Interviewer: The target is a tRNA-splicing endonuclease from Euryarchaeota.

Target sequence: MFSATLVENRMIIDDSDAVSKIHRKRGFGELIDKKLYLTFVEGIYLSERGMIKVISEDKEITFEELLKIGTVEENILAKYIVFKDLKEKGYHVKTAFKYGCAFRVYRGSVEEEHADYIIDVFMEGDKIDANILAAHVRIAHSVKKDMVFAFVDTDNDITYYLVKRVTF

Starting binder: MEYLKINHLEIELPDDLRDEIVEKLKKVNNKEAKEDEVEEIYKIKFKGAHFLPIDDGEAIVINKPEKKLSDEEIKEGLKKIFEKYGLN

Modelled complex:
């Protein structure tokens, strides 16, 4: 179990064993200056599974407390549900903030195979602007990735849609 | 119309795209296009995939992962559906 310090919207681990076991082996977080930076969904996932303990203001906080803090991020519960499903299916899941989307996912290692998807997350009742839809799909196409929409209903069931731009 | 429902997705259509399709329908049918006829074009379906026109010569294909279509199947679907509705 590794200790992670919550700073603003990231959990930070300064431990070389965490880099090996969490980052390199399991694909969590971003490595910056030898420190492992986790997003809210990553921190919540690892905390729930007992792989990390999160320290905020010198106090250990529970997975439930971390989830409550994480509500500052839009749609954090839906994103977490999708993140968990993707991890259980064996994907490496990274943020896609530079694409304006929730996740970028890979199957297997970067060196063997990658089924690259860009995923955006929606909840029941969300309305999707067609111009925003087209922009996101155009960005995914420009980087040669498939666009996926993950729809989370009120029962927390997930439906995935492949979304592709075509010319005709 | 303010938005279009495709399965669980509620998609808001731009006014200029809607107007373009209405104009094409008027040319083909020689009459005013009905609201439900316009909506049916946006719900173009082929082999379990929905096709949503977004611009002149462009569309978005929406399908569940288990029903992924090849590029050739997508082109076939667009051709057959648009020939049925007189769109090019």
């Amino acid at each position: 179990m590794f200790s992670a310090t919550l700073v603003e919207n990231r959990m930070i681990i300064d431990d070389s064993d965490a880099v090996s076991k969490i980052h390199r082996k399991r694909g969590f977080g971003e490595l910056i200056d030898k420190k492992l930076y986790l997003t809210f969904v990553e921190g919540i996932y690892l905390s729930e599974r007992g792989m990390i303990k999160v320290i905020s203001e010198d106090k250990e906080i529970t997975f439930e407390e971390l989830l409550k803090i994480g509500t500052v991020e839009e749609n954090i519960l839906a994103k977490y549900i999708v993140f968990k499903d993707l991890k259980e299916k064996g994907y490496h899941v990274k943020t896609a903030f530079k694409y304006g989307c929730a996740f970028r996912v890979y199957r297997g290692s970067v060196e063997e195979e990658h089924a690259d998807y860009i995923i955006d997350v929606f909840m029941e009742g969300d309305k999707i602007d067609a111009n925003i839809l087209a922009a996101h799909v155009r960005i995914a196409h420009s980087v040669k990735k498939d666009m996926v929409f993950a729809f989370v209903d009120t029962d927390n069931d997930i439906t995935y849609y492949l979304v592709k731009r075509v010319t005709f | 119309m303010e938005y279009l429902k495709i399965n669980h997705l509620e998609i808001e259509l731009p006014d200029d795209l809607r107007d373009e399709i209405v104009e094409k329908l008027k040319k083909v049918n020689n009459k005013e296009a009905k609201e439900d006829e316009v909506e049916e074009i946006y719900k173009i379906k082929f082999k379990g995939a929905h096709f949503l026109p977004i611009d002149d010569g462009e569309a978005i294909v929406i399908n569940k992962p288990e029903k992924k279509l090849s590029d050739e199947e997508i082109k076939e679907g667009l051709k057959k559906i648009f020939e049925k509705y007189g769109l090019n």

Designer: None of these binders has been made or tested; the structures and binding effects are all predictions.

Interviewer: The first trial is D71N. Binder D71, in the third helix, forms a salt bridge with target K164. Is the swap deleterious to binding?

Designer: No, it is predicted to be neutral, and the working design stays as it is. Asparagine hardly reaches the lysine, which suggests the salt bridge contributes little.

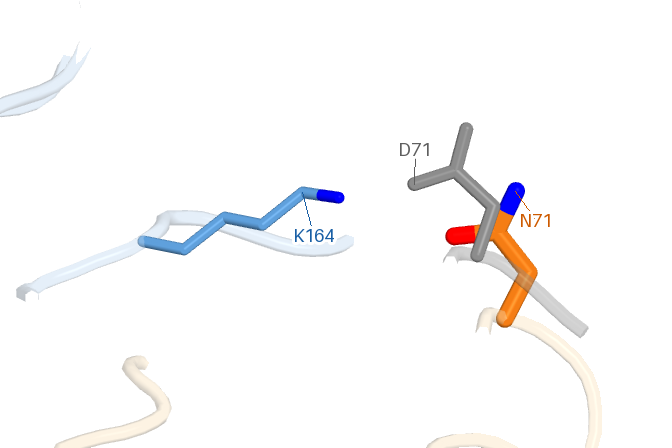
Binder swap D71N beside target K164, with the old side chain gray, the new one orange and target residues blue. Only one of the repeated predictions is pictured each time, with dashes for its possible hydrogen bonds; the text counts only contacts that most of the models share.

Interviewer: Binder E10, in the second strand, rests against target K127 and pairs backbones with I128. Binder I60, in the fourth strand, contacts target L133 and A134. What is the expected outcome of E10Q+I60T?

Designer: Probably diminished binding, with no reliable placement on the target. Glutamine removes a negative charge near a lysine, and threonine brings a hydroxyl to a nonpolar patch. Either could be responsible.

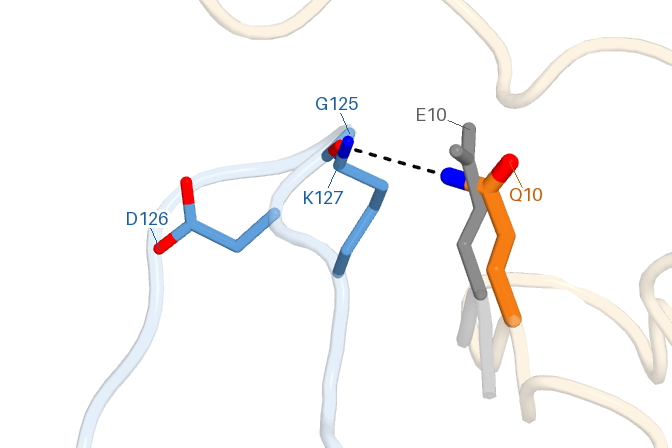
Binder swap E10Q near target D126 and K127.

Interviewer: Binder H8 sits in a loop against target F151. What does H8L do to affinity?

Designer: It lowers predicted affinity and leaves the binding arrangement uncertain. Leucine would seem to suit a phenylalanine neighbor, so that contact alone doesn't explain the loss.

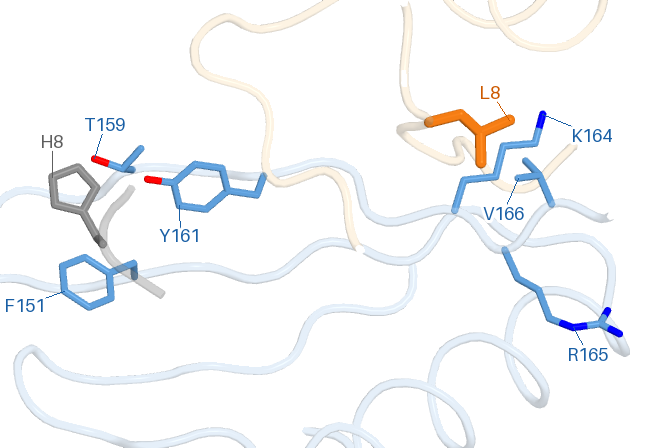
H8L overlaid on the earlier pose, with target F151, T159 and Y161.

Interviewer: Binder A59, in the fourth strand, pairs backbones with target V166 and touches F168. Does A59P reduce affinity?

Designer: Yes, predicted affinity decreases, and no convincing complex emerges. Proline lacks an amide hydrogen and fits strands poorly, so it probably disrupts the pairing.

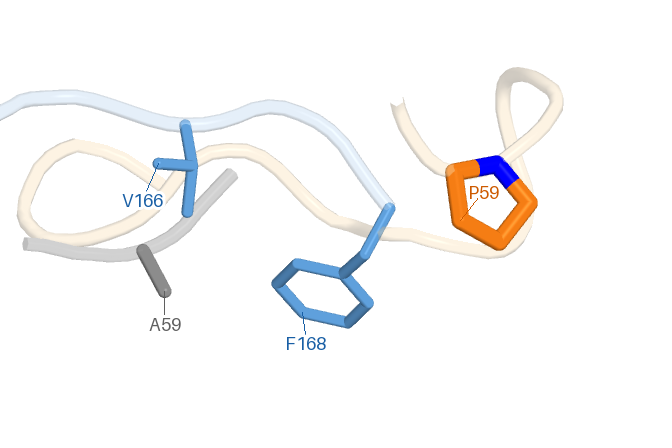
A59P overlaid on the earlier pose, with target V166 and F168.

Interviewer: Binder L9, in the second strand, nestles among target I128, F149, F151 and Y161. If the working design acquires L9E, which way would binding move?

Designer: Downward, most likely, and the modelled placement becomes unreliable. Burying a carboxylate among those hydrophobic side chains would cost it water without supplying a countercharge.

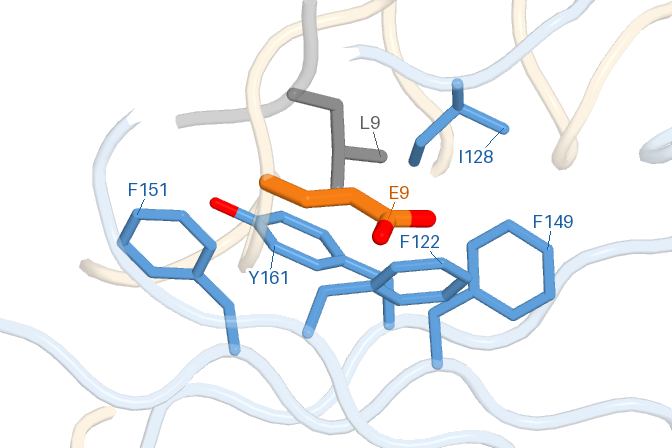
L9E overlaid on the earlier pose, with target I128, F149, F151 and Y161.

Interviewer: Binder K68, in a loop, leans on target L162. Gain, loss or no change from K68P?

Designer: No change is predicted, so the lysine stays. Proline only grazes target L162, while binder P65 replaces K64 against target Y161. This loop seems able to adjust at little cost.

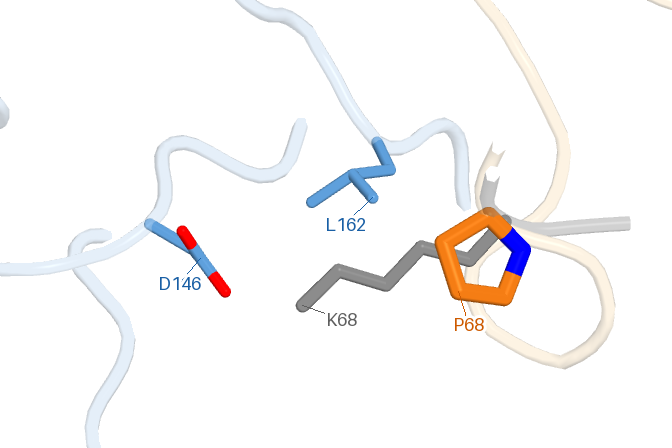
Binder swap K68P with target D146 and L162.

Interviewer: Binder L78, in the third helix, lies against target F168. Is L78K deleterious?

Designer: Yes, it is predicted to be, and the binder has no dependable position. A charged amine is probably a poor substitute for leucine beside that aromatic ring.

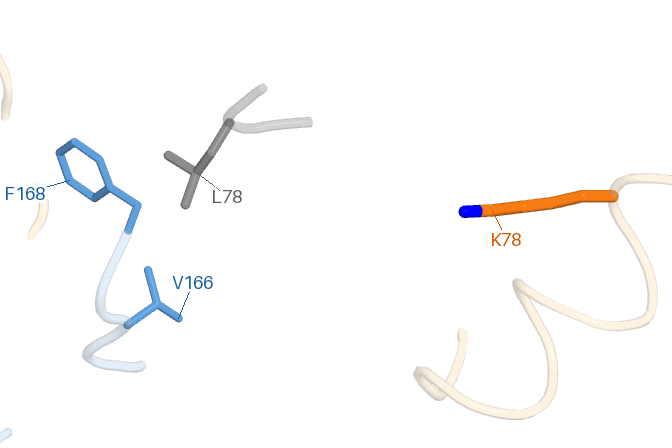
L78K overlaid on the earlier pose, with target V166 and F168.

Interviewer: Binder L13, in a loop, has no consistent target contact, while I74, in the third helix, touches target V166. What is the expected outcome of L13Y+I74K?

Designer: Probably weaker binding, with an unresolved interface. Lysine puts charge at a hydrophobic contact, though the bulkier tyrosine could also disturb the binder's own fold.

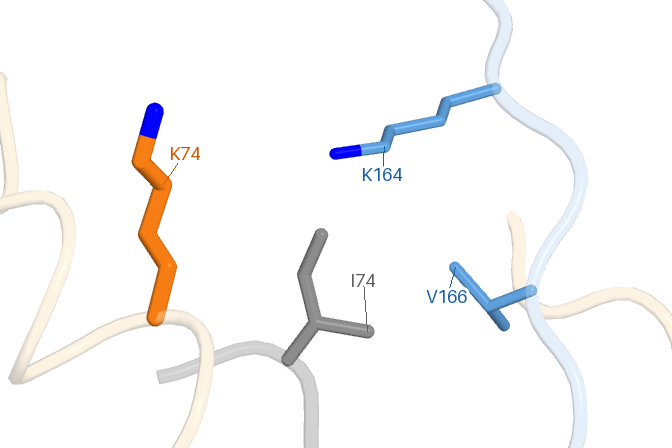
I74K overlaid on the earlier pose, with target K164 and V166.

Interviewer: Binder P65, in a loop, contacts target Y160 and L162, and I74 still meets target V166. What does P65S+I74R do to affinity?

Designer: It lowers it in the prediction, again without a trustworthy arrangement. Both trials that put positive charge at binder position 74 lose ground, hinting that it should stay nonpolar. But neither isolates that swap, and serine may loosen the loop.

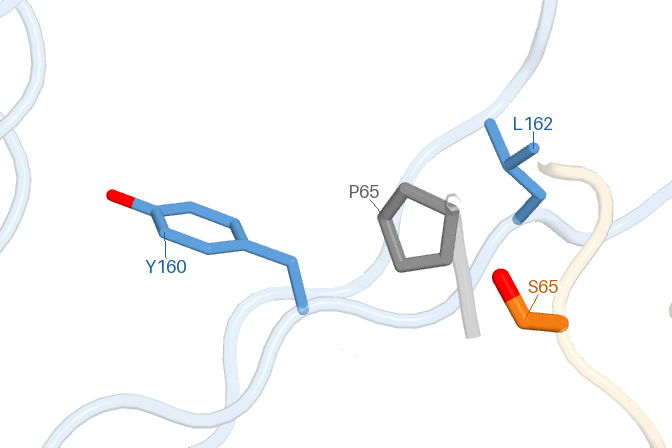
P65S overlaid on the earlier pose, with target Y160 and L162.

Interviewer: Binder G57, in a loop, makes a backbone hydrogen bond with target F168, and D71 has its salt bridge to target K164. Does G57A+D71S reduce affinity?

Designer: Yes, computed affinity falls, and the placement is doubtful. The salt bridge looked dispensable with D71N, and alanine can make the same backbone bond as glycine, so the contacts leave this unexplained.

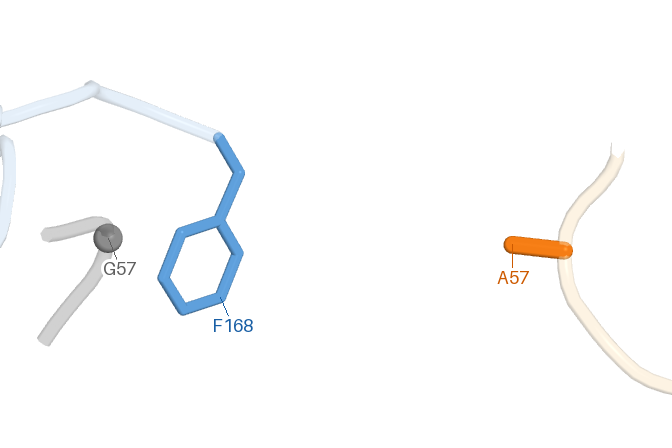
G57A overlaid on the earlier pose, with target F168.

Interviewer: Binder N63, in the fourth strand, pairs backbones with target L162. With N63Q, which way would binding move?

Designer: Upward, the prediction says, so N63Q enters the working design. Glutamine keeps the pairing and also lies against target L162, probably thanks to its extra methylene. Elsewhere, binder L78 picks up target V166, while binder P14 loses target A130.

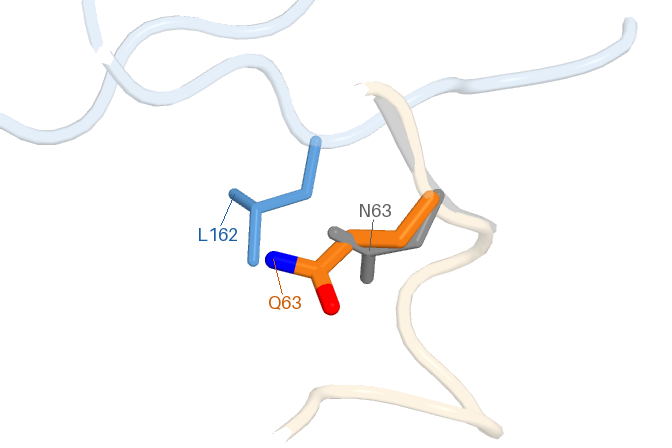
Binder swap N63Q beside target L162.

Interviewer: Binder Q63 now meets target L162 through both backbone and side chain. Gain, loss or no change from Q63T?

Designer: A predicted loss. The backbone bond survives, but the side-chain contact goes. Threonine generally suits strands, yet like asparagine it seems too short here.

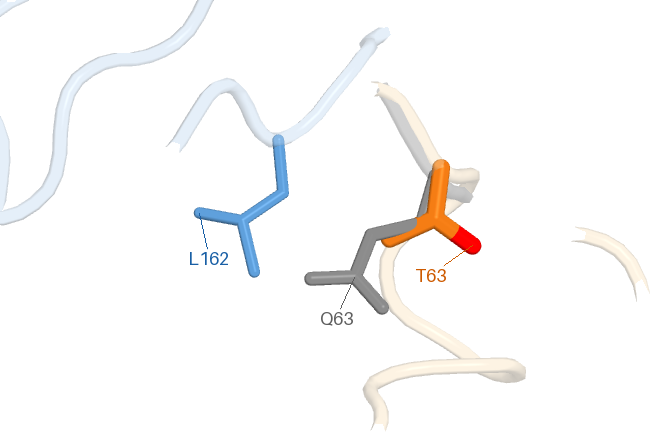
Binder swap Q63T beside target L162.

Interviewer: Back to binder A59, paired with target V166 and touching F168. Is A59K deleterious?

Designer: Yes, severely so in the prediction, with no credible bound arrangement. Unlike proline, lysine can keep the backbone bond, so its length or charge is the likelier problem.

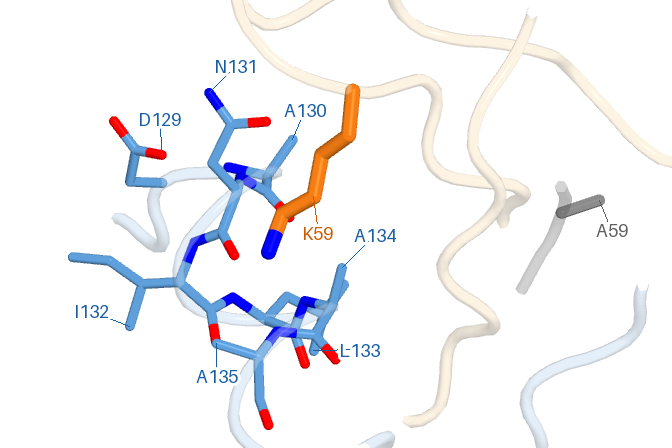
A59K overlaid on the earlier pose, with target A130, L133 and A134.

Interviewer: Binder L17, in the first helix, has no regular target contact, and G57 bonds to the backbone of target F168. What is the expected outcome of L17F+G57R?

Designer: Probably improved binding, and both swaps join the working design. Phenylalanine reaches target A130, while arginine keeps the backbone bond, so glycine is evidently not essential. The added nonpolar contact is a plausible cause, but neither swap can take the credit alone.

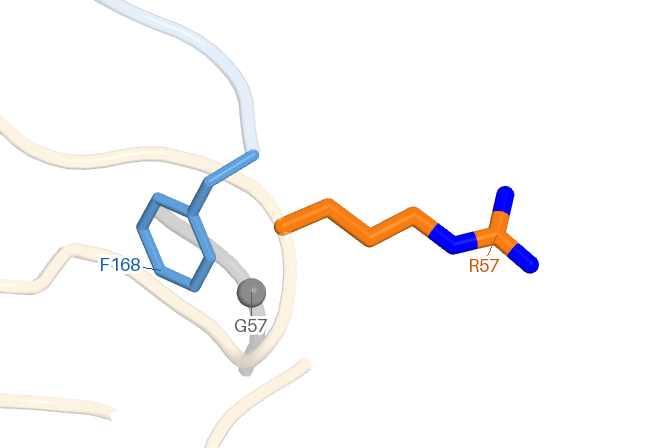
Binder swap G57R beside target F168.

Interviewer: Binder E12, in the second strand, pairs with the backbone of target I128 and A130, close to the like charge of D129. What does E12T do to affinity?

Designer: Nothing meaningful; predicted affinity holds steady, and glutamate stays. Threonine keeps the pairing, removes the charge and adds a hydrogen bond to the backbone of target I128. The main chain apparently matters most here.

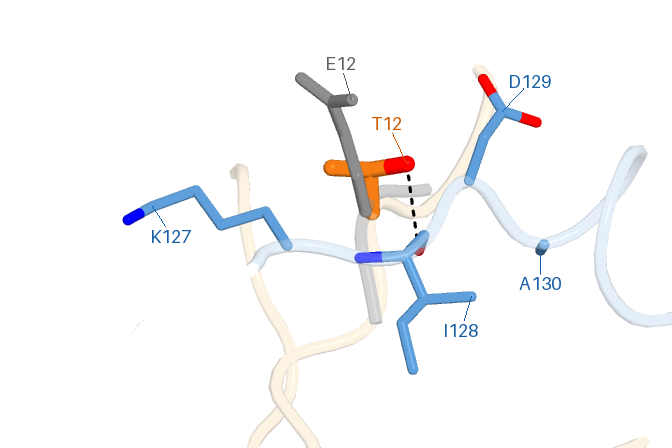
Binder swap E12T with target K127, I128, D129 and A130.

Interviewer: In the present working design, binder H8 touches target F151, T159 and Y161, hydrogen-bonding to Y161 through both backbone and side chain. Does H8L reduce affinity in this setting?

Designer: Yes, predicted affinity drops sharply, and the binder has no clear placement. Leucine's side chain cannot hydrogen-bond, which may explain why it fares poorly both times.

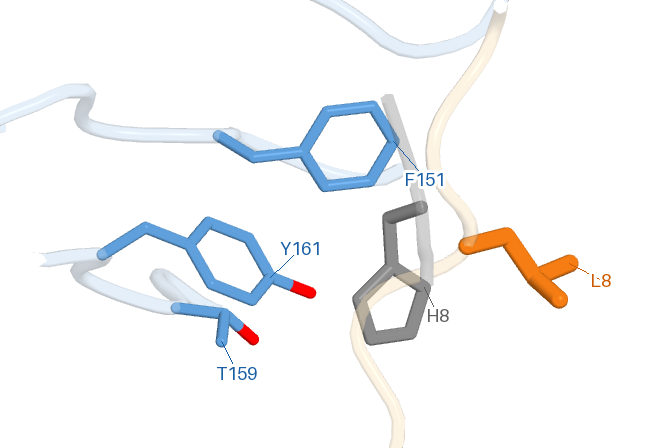
H8L overlaid on the earlier pose, with target F151, T159 and Y161.

Interviewer: Take the same binder H8, against target F151, T159 and Y161. With H8K, which way would binding move?

Designer: Upward, according to the prediction, and the working design takes it. Lysine keeps the contact with target F151 and the backbone bond to Y161, and hydrogen-bonds to T159. Binder N7 gains a hydrogen bond to target Y161, though binder L9 loses target F149. The site seems to suit a nonpolar stem with a polar tip, which histidine partly offers and leucine lacks.

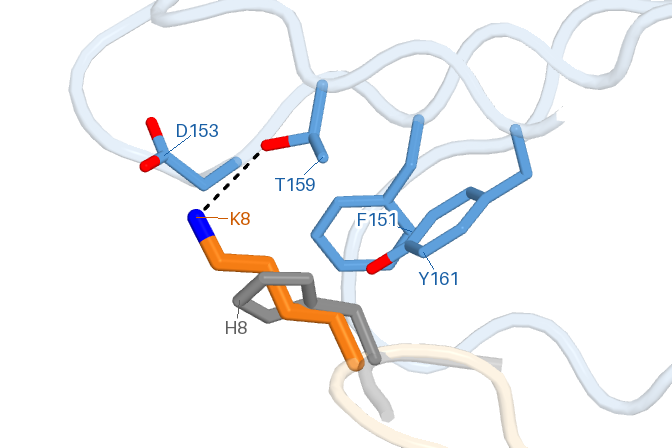
Binder swap H8K with target F151, D153, T159 and Y161.

Interviewer: Which design comes out best overall?

Designer: The one carrying H8K+L17F+G57R+N63Q. It is predicted to bind far better than the starting binder, with a confidently modelled interface.

Final binder: MEYLKINKLEIELPDDFRDEIVEKLKKVNNKEAKEDEVEEIYKIKFKGAHFLPIDDREAIVIQKPEKKLSDEEIKEGLKKIFEKYGLN

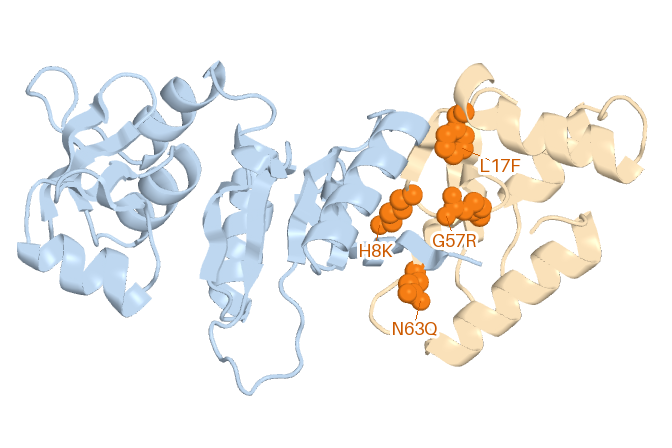
The final complex, with the target pale blue, the binder pale orange and the changed side chains as orange spheres.

Interviewer: What does this target want from a binder?

Designer: The predictions favor two stretches of backbone pairing: binder positions 10 and 12 with target I128 and A130, and binder positions 57, 59, 61 and 63 along target F168, V166, K164 and L162.

Around these, they favor hydrophobic side chains: binder L9 among target I128, F151 and Y161, and binder L78 against target V166 and F168. Binder I60, I74 and F17 fit that pattern, although their evidence comes from paired swaps, as does the case for R57. Binder position 8 does best with lysine, able both to lie on target F151 and to hydrogen-bond. Position 63 prefers glutamine's reach, and position 59 a small alanine. The charges at binder positions 12, 68 and 71 each appear dispensable.

The predictions argue against charge at binder positions 9 and 78, and possibly 74, against proline or lysine at 59, against shorter side chains at 63, and against leucine at 8.